Biochemist: The target is the acyl carrier protein AcpXL from Pseudomonadota: MQSQKQILEMICSHLEKIKPEAVGIGPDTDLIQELGLESLQVMDLVMELEDEFDLSVPLNRLADVHTPAQLAQCISALLEPTDGVV

The starting design is a minibinder of 84 residues: SMGEYWENRKNRFLETEDERIRRHVPEAEQAAAYGRVRHVKNKIEEFIPRIAEIDKLDDAGERERQYKAIMQEGYELEIEYANQ

How does it sit on the target?

Structural biologist: Every structure and binding outcome here is predicted from a modeled interface, not measured. The binder uses helices 1 and 3. On helix 1, Arg9 and Arg12 meet an acidic patch formed by target Glu50, Asp51 and Asp54. Binder Met2, Tyr5 and Met71 gather around target Met43, while binder Trp6, Tyr75 and Glu78 lie against target Leu59. Binder Glu64 hydrogen-bonds to target Ser39.

Biochemist: The first round changes the binder with Ser1Gln at its N-terminus and Arg12Asn in helix 1. What happens?

Structural biologist: Computed binding goes down sharply, and the variant has no reliable pose. In the starting design, Ser1 makes a backbone hydrogen bond to target Asp44, and Arg12 forms salt bridges with target Asp51 and Asp54. Short, neutral asparagine cannot replace those bridges, though either substitution may contribute.

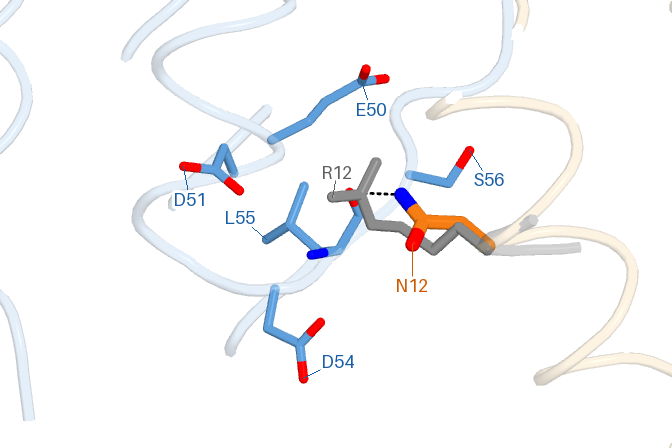
Arg12Asn beside target Glu50, Asp51 and Asp54, with the old side chain gray, the new one orange and target residues blue. In every panel, a dashed line is a polar contact in that particular model; the text counts only contacts that most of the models share.

Biochemist: What about Arg9Trp, with Glu78Met in helix 3?

Structural biologist: A large predicted loss, again without a dependable pose. Arg9 pairs with target Glu50 and hydrogen-bonds to the backbone of target Val57, while Glu78 bonds to that of target Leu59. Hydrophobic replacements probably serve these polar partners poorly.

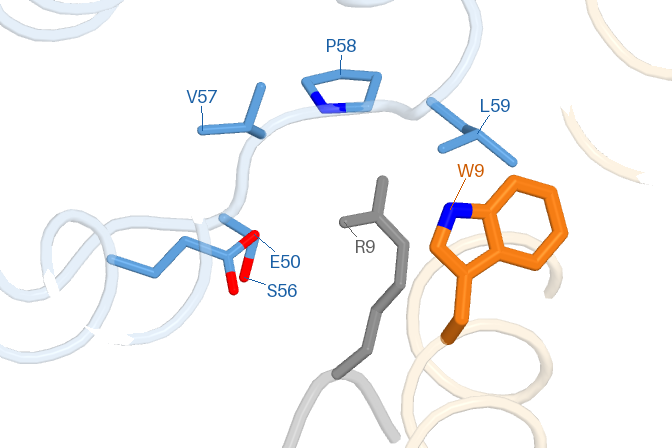
Arg9Trp near target Glu50, Val57 and Leu59.

Biochemist: And Arg9Trp with its neighbor Asn8Tyr?

Structural biologist: That is disfavored by the calculation, and its placement is uncertain. Asn8 only grazes target Met47 and Asp51, so giving up the charge at binder position 9 is a plausible cause, as is crowding from the new rings.

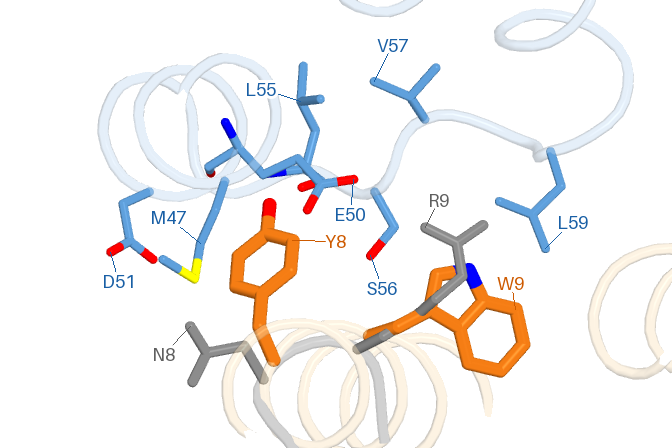
Arg9Trp and Asn8Tyr, laid onto the earlier design's pose, near target Met47, Glu50 and Asp51.

Biochemist: How do Glu4Arg and Arg9Lys fare, both in helix 1?

Structural biologist: Computed binding goes up greatly, making this the current lead. Arg4 rests against target Met47, as the glutamate does, but its charge may better suit the acidic surface. Lys9 keeps the links to target Glu50 and Val57, and trades packing against target Leu59 for a hydrogen bond to Ser56. Neither substitution can take sole credit.

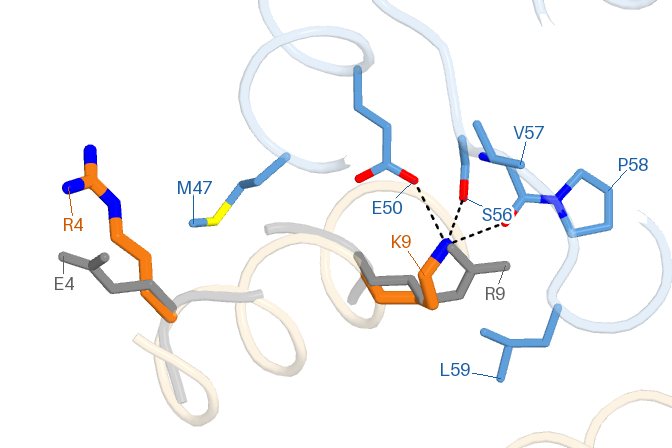
Arg9Lys and Glu4Arg with target Met47, Glu50 and Ser56.

Biochemist: On that lead, what comes of Met71Leu and Tyr75Met in helix 3?

Structural biologist: A predicted gain, and both carry forward. Leu71 retains the contact with target Met43, and Met75 those with target Leu59 and Asn60, although binder Tyr67 eases away from target Leu40. The contacts don't explain the gain; a closer hydrophobic fit is one possibility.

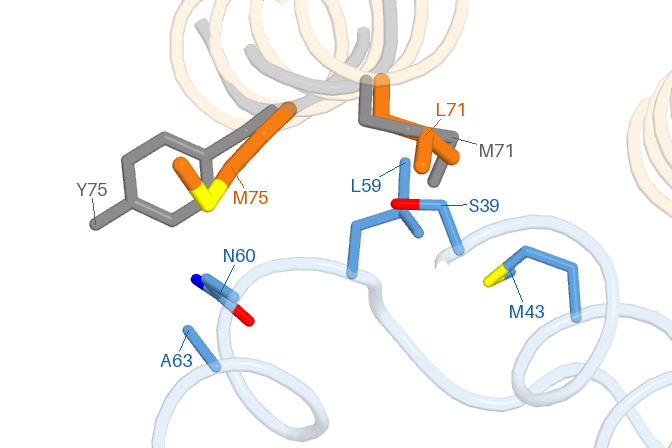
Tyr75Met and Met71Leu facing target Met43, Leu59 and Asn60.

Biochemist: Next, Lys9Val with Glu64Leu?

Structural biologist: The calculation strongly disfavors them and finds no convincing pose. Valine cannot form lysine's salt bridge to target Glu50, and leucine's side chain cannot hydrogen-bond to target Ser39 as glutamate does. Both helices presumably lose a polar anchor.

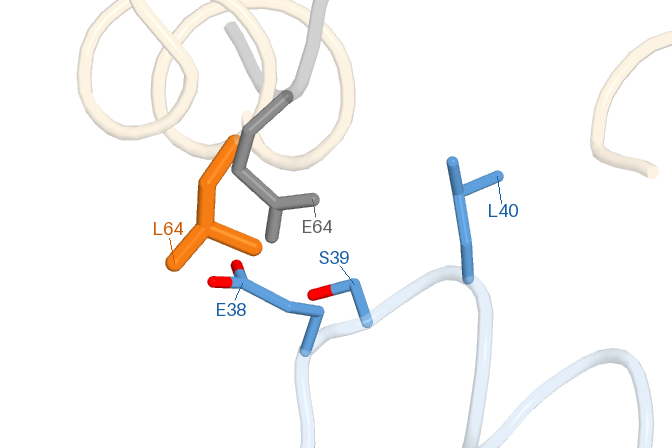
Glu64Leu beside target Glu38, Ser39 and Leu40.

Biochemist: What do Lys68Gln and Met75Ala do in helix 3?

Structural biologist: Computed binding is essentially unchanged, so the current lead stays. Gln68 turns a faint contact with target Ser39 into a hydrogen bond, while Ala75 gives up most of methionine's packing against target Leu59 and Asn60. The effects may cancel, or both may be small.

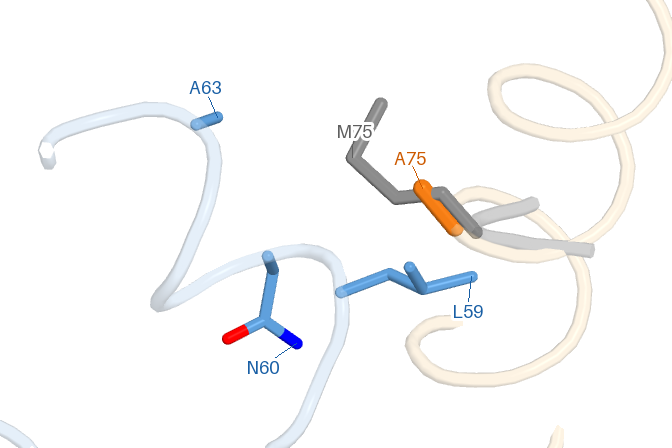
Met75Ala opposite target Leu59, Asn60 and Ala63.

Biochemist: And replacing two tyrosines, with Tyr5Leu and Tyr67His?

Structural biologist: A large predicted loss. Tyr5 spans target Met43 and Met47, whereas leucine reaches only Met43, and binder Met2 loses its hold on that residue. His67 drops a marginal contact with target Ser39 and Leu40. Thinner coverage of the target methionines seems the likelier explanation.

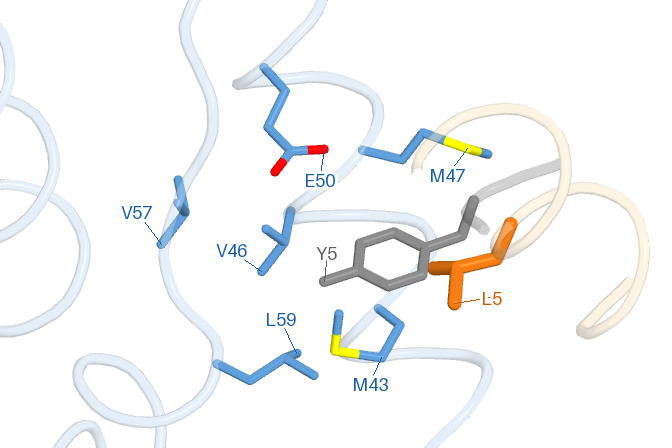
Tyr5Leu near target Met43, Val46 and Met47.

Biochemist: What if Lys9Arg restores the arginine, alongside Gln84Asn at the C-terminus?

Structural biologist: Computed binding falls steeply. Arg9 still pairs with target Glu50 but lacks lysine's bond to target Ser56, and binder Glu78 loses contact with target Pro58 and Asn60. Neither residue at binder position 84 engages the target steadily, which suggests that lysine fits position 9 better despite the identical charge.

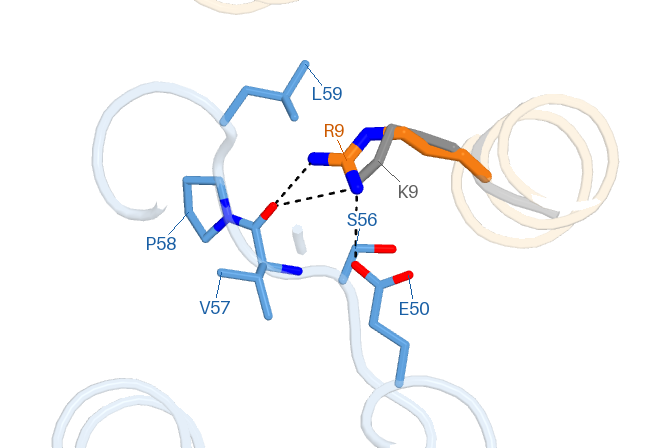
Lys9Arg among target Glu50, Ser56, Val57 and Leu59.

Biochemist: How does the round with Arg12Met and Glu78Met turn out?

Structural biologist: It is heavily disfavored by the calculation, with no trustworthy pose. Methionine might mimic the packing of either original side chain, but it supplies neither Arg12's salt bridges to target Asp51 and Asp54 nor Glu78's strong hydrogen bonds to the target backbone.

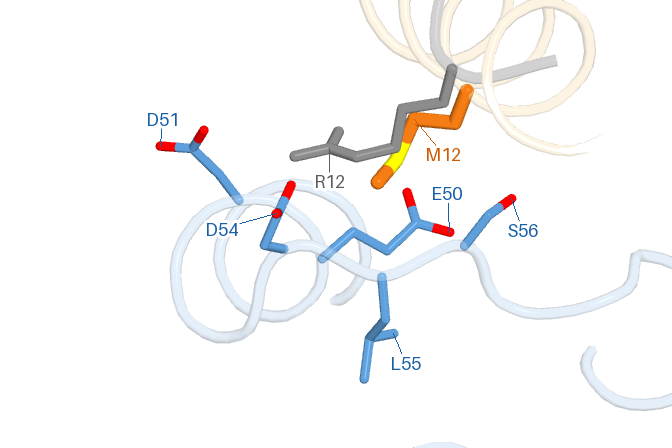
Arg12Met beside target Asp51, Asp54 and Leu55.

Biochemist: What about Glu15Arg in helix 1 and Glu64Asp in helix 3?

Structural biologist: The pair is favored by the calculation and becomes the current lead. Glu15 has no lasting target contact, but Arg15 forms a salt bridge with target Asp54, extending the binder's positive stripe. Asp64 keeps the hydrogen bonds to target Ser39 with less packing, and remains near the like charge of target Glu38.

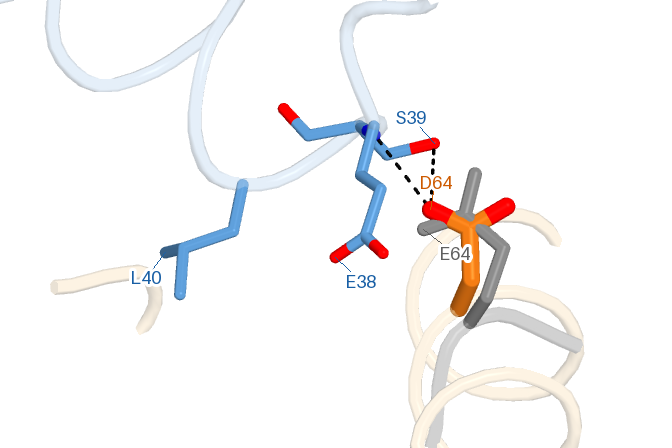
Glu64Asp next to target Glu38, Ser39 and Leu40.

Biochemist: From there, Lys68Tyr and Leu71Met?

Structural biologist: A large predicted loss. Met71 touches target Leu59 as well as Met43, but Tyr68 lacks even lysine's light contact with target Ser39, and binder Asp64 loses its hydrogen bonds to that serine. The bulky ring may disturb this edge of the interface.

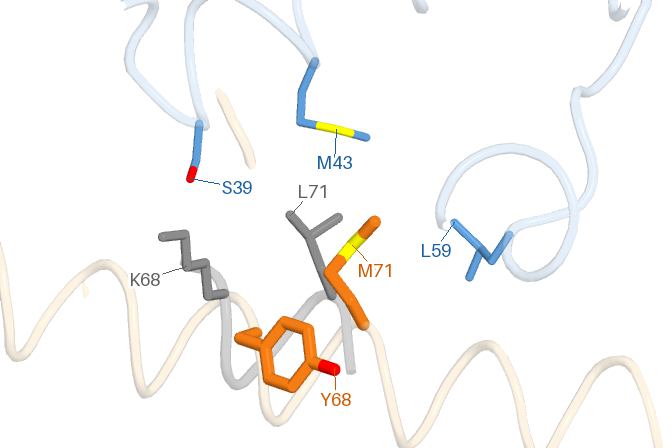
Leu71Met and Lys68Tyr with target Ser39, Met43 and Leu59.

Biochemist: Back in helix 1, what of Tyr5Met and Trp6Val?

Structural biologist: Computed binding goes far down. Met5 still reaches target Met43 and Met47, but Val6 loses tryptophan's contact with target Leu59, and binder Met2 slips off target Met43. Broad aromatic side chains may fill this region in a way the smaller ones cannot.

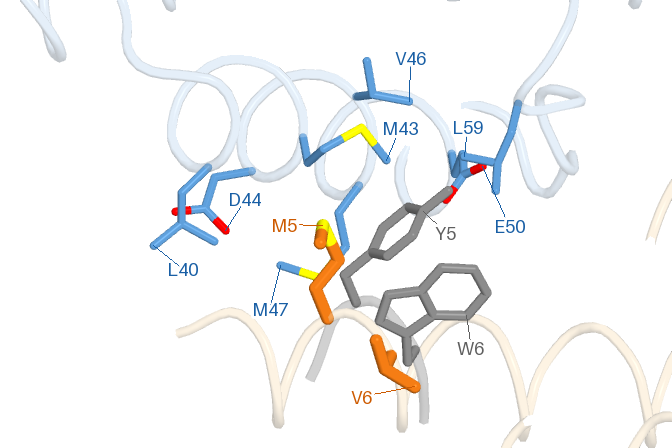
Tyr5Met and Trp6Val facing target Met43, Met47 and Leu59.

Biochemist: And two lysines, from Arg15Lys and Glu78Lys?

Structural biologist: The calculation strongly disfavors them. Lys15 fails to maintain arginine's salt bridge to target Asp54. Lys78 stays against target Pro58 but loses the backbone bond to target Leu59, probably because lysine cannot accept a hydrogen bond as glutamate can. Extra positive charge is not enough, even against an acidic target.

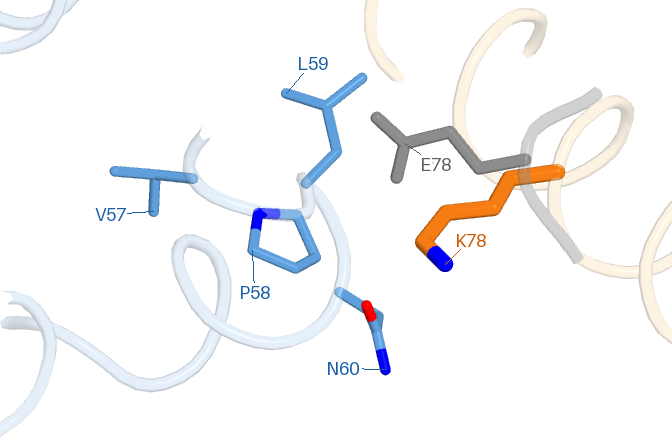
Glu78Lys near target Pro58, Leu59 and Asn60.

Biochemist: What happens with Leu71Ser and Gly74Arg in helix 3?

Structural biologist: A large predicted loss, with the pose unresolved. Serine removes the hydrophobic bulk that Leu71 sets against target Met43. Gly74 just brushes target Leu59, so there may be too little room for arginine.

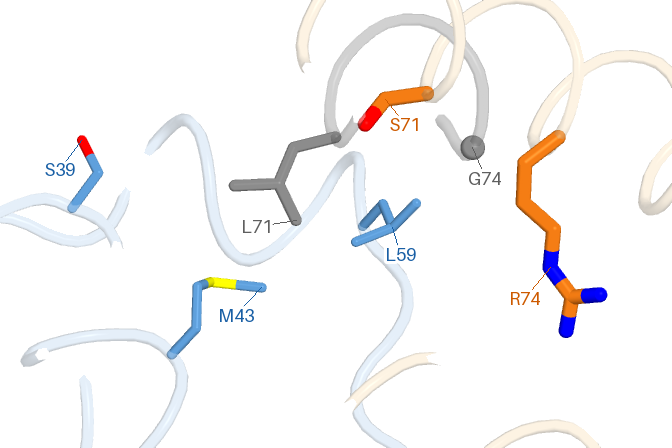
Leu71Ser and Gly74Arg opposite target Met43 and Leu59.

Biochemist: How about Ala28Ser in helix 2, with Asp64Glu?

Structural biologist: Computed binding holds about level, and the current lead is kept. Binder position 28 makes no steady target contact either way, and Glu64 bonds to target Ser39 as aspartate does. Either acid seems acceptable, which points to Arg15 as the likelier source of the earlier predicted gain.

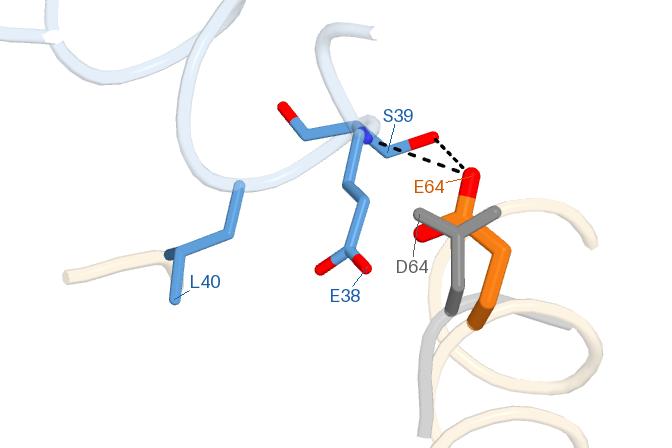
Asp64Glu beside target Glu38, Ser39 and Leu40.

Biochemist: Then Tyr5Gln with Asp64Gly?

Structural biologist: Computed binding drops sharply, and no pose is dependable. Glutamine is probably a poor substitute for the ring lying across target Met43 and Met47. Glycine has no side chain to bond with target Ser39 and may also loosen helix 3.

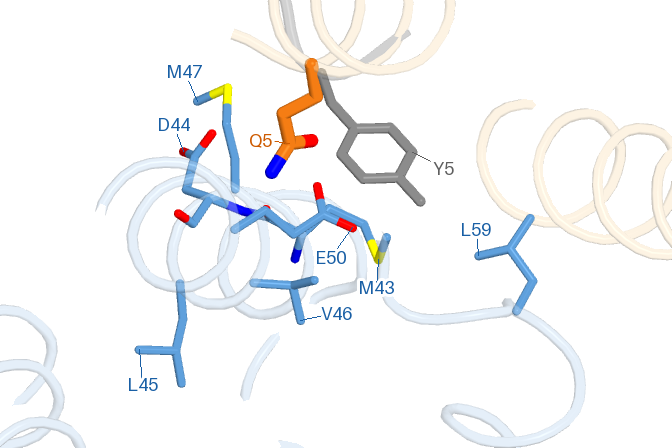
Tyr5Gln, laid onto the earlier design's pose, near target Met43 and Met47.

Biochemist: What does Leu71Met do when paired with Arg20Phe in helix 1?

Structural biologist: The result is a predicted loss. Binder position 20 has no stable target contact before or after, while Met71 again adds target Leu59 to its contact with Met43. The contacts don't account for the decline, but both rounds restoring this methionine fit a preference for leucine's branched shape.

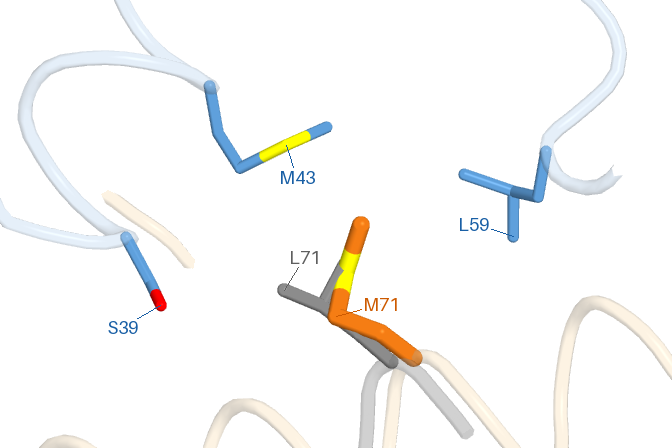
Leu71Met with target Ser39, Met43 and Leu59.

Biochemist: And Arg12Asp with Asp64Gln?

Structural biologist: They are strongly disfavored by the calculation, leaving no credible pose. Aspartate puts a negative charge where arginine pairs with target Asp51 and Asp54, so repulsion is likely. Whether Gln64 could preserve the bonds to target Ser39 is unclear.

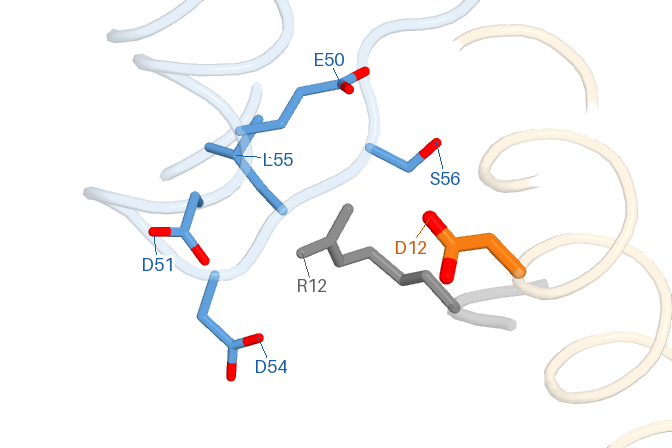
Arg12Asp facing target Glu50, Asp51 and Asp54.

Biochemist: Which design ranks best overall?

Structural biologist: The one carrying Glu4Arg, Arg9Lys, Glu15Arg, Glu64Asp, Met71Leu and Tyr75Met, a large predicted gain over the start with a confidently modeled interface.

Its sequence is: SMGRYWENKKNRFLRTEDERIRRHVPEAEQAAAYGRVRHVKNKIEEFIPRIAEIDKLDDAGERDRQYKAILQEGMELEIEYANQ

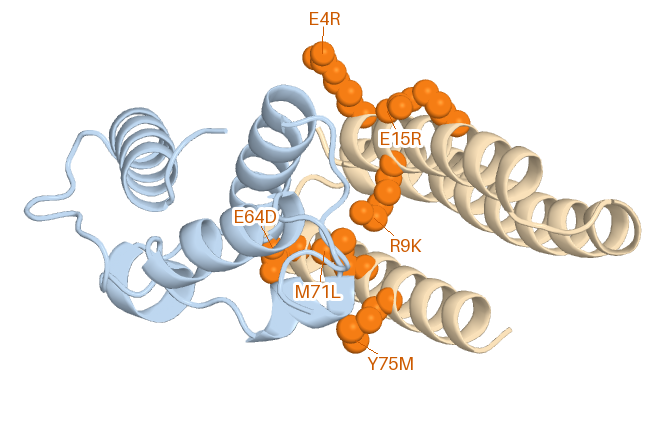
The whole final complex, with the target pale blue, the binder pale orange and side chains that differ from the start as orange spheres.

Biochemist: So what does this target want from a binder?

Structural biologist: The predictions favor well-placed positive charges on helix 1: Lys9 for target Glu50 and Ser56, Arg12 for target Asp51 and Asp54, and Arg15 for target Asp54, with Arg4 nearby. They also favor hydrophobic cover, with aromatic Tyr5 across target Met43 and Met47, Trp6 on target Leu59, and Met2 and Leu71 against target Met43. Helix 3 does best with acids that hydrogen-bond: aspartate or glutamate at 64 for target Ser39, and Glu78 for the target backbone at Leu59. Binder position 75 appears more tolerant.

Because the substitutions come in pairs, these individual preferences remain inferences. The predictions argue against removing the positive charge at binder positions 9 or 12, shrinking the aromatics at 5 and 6, making 71 polar while enlarging 74, or replacing Glu78 with methionine or lysine. They also caution against treating lysine and arginine as interchangeable, favoring lysine at 9 and arginine at 15.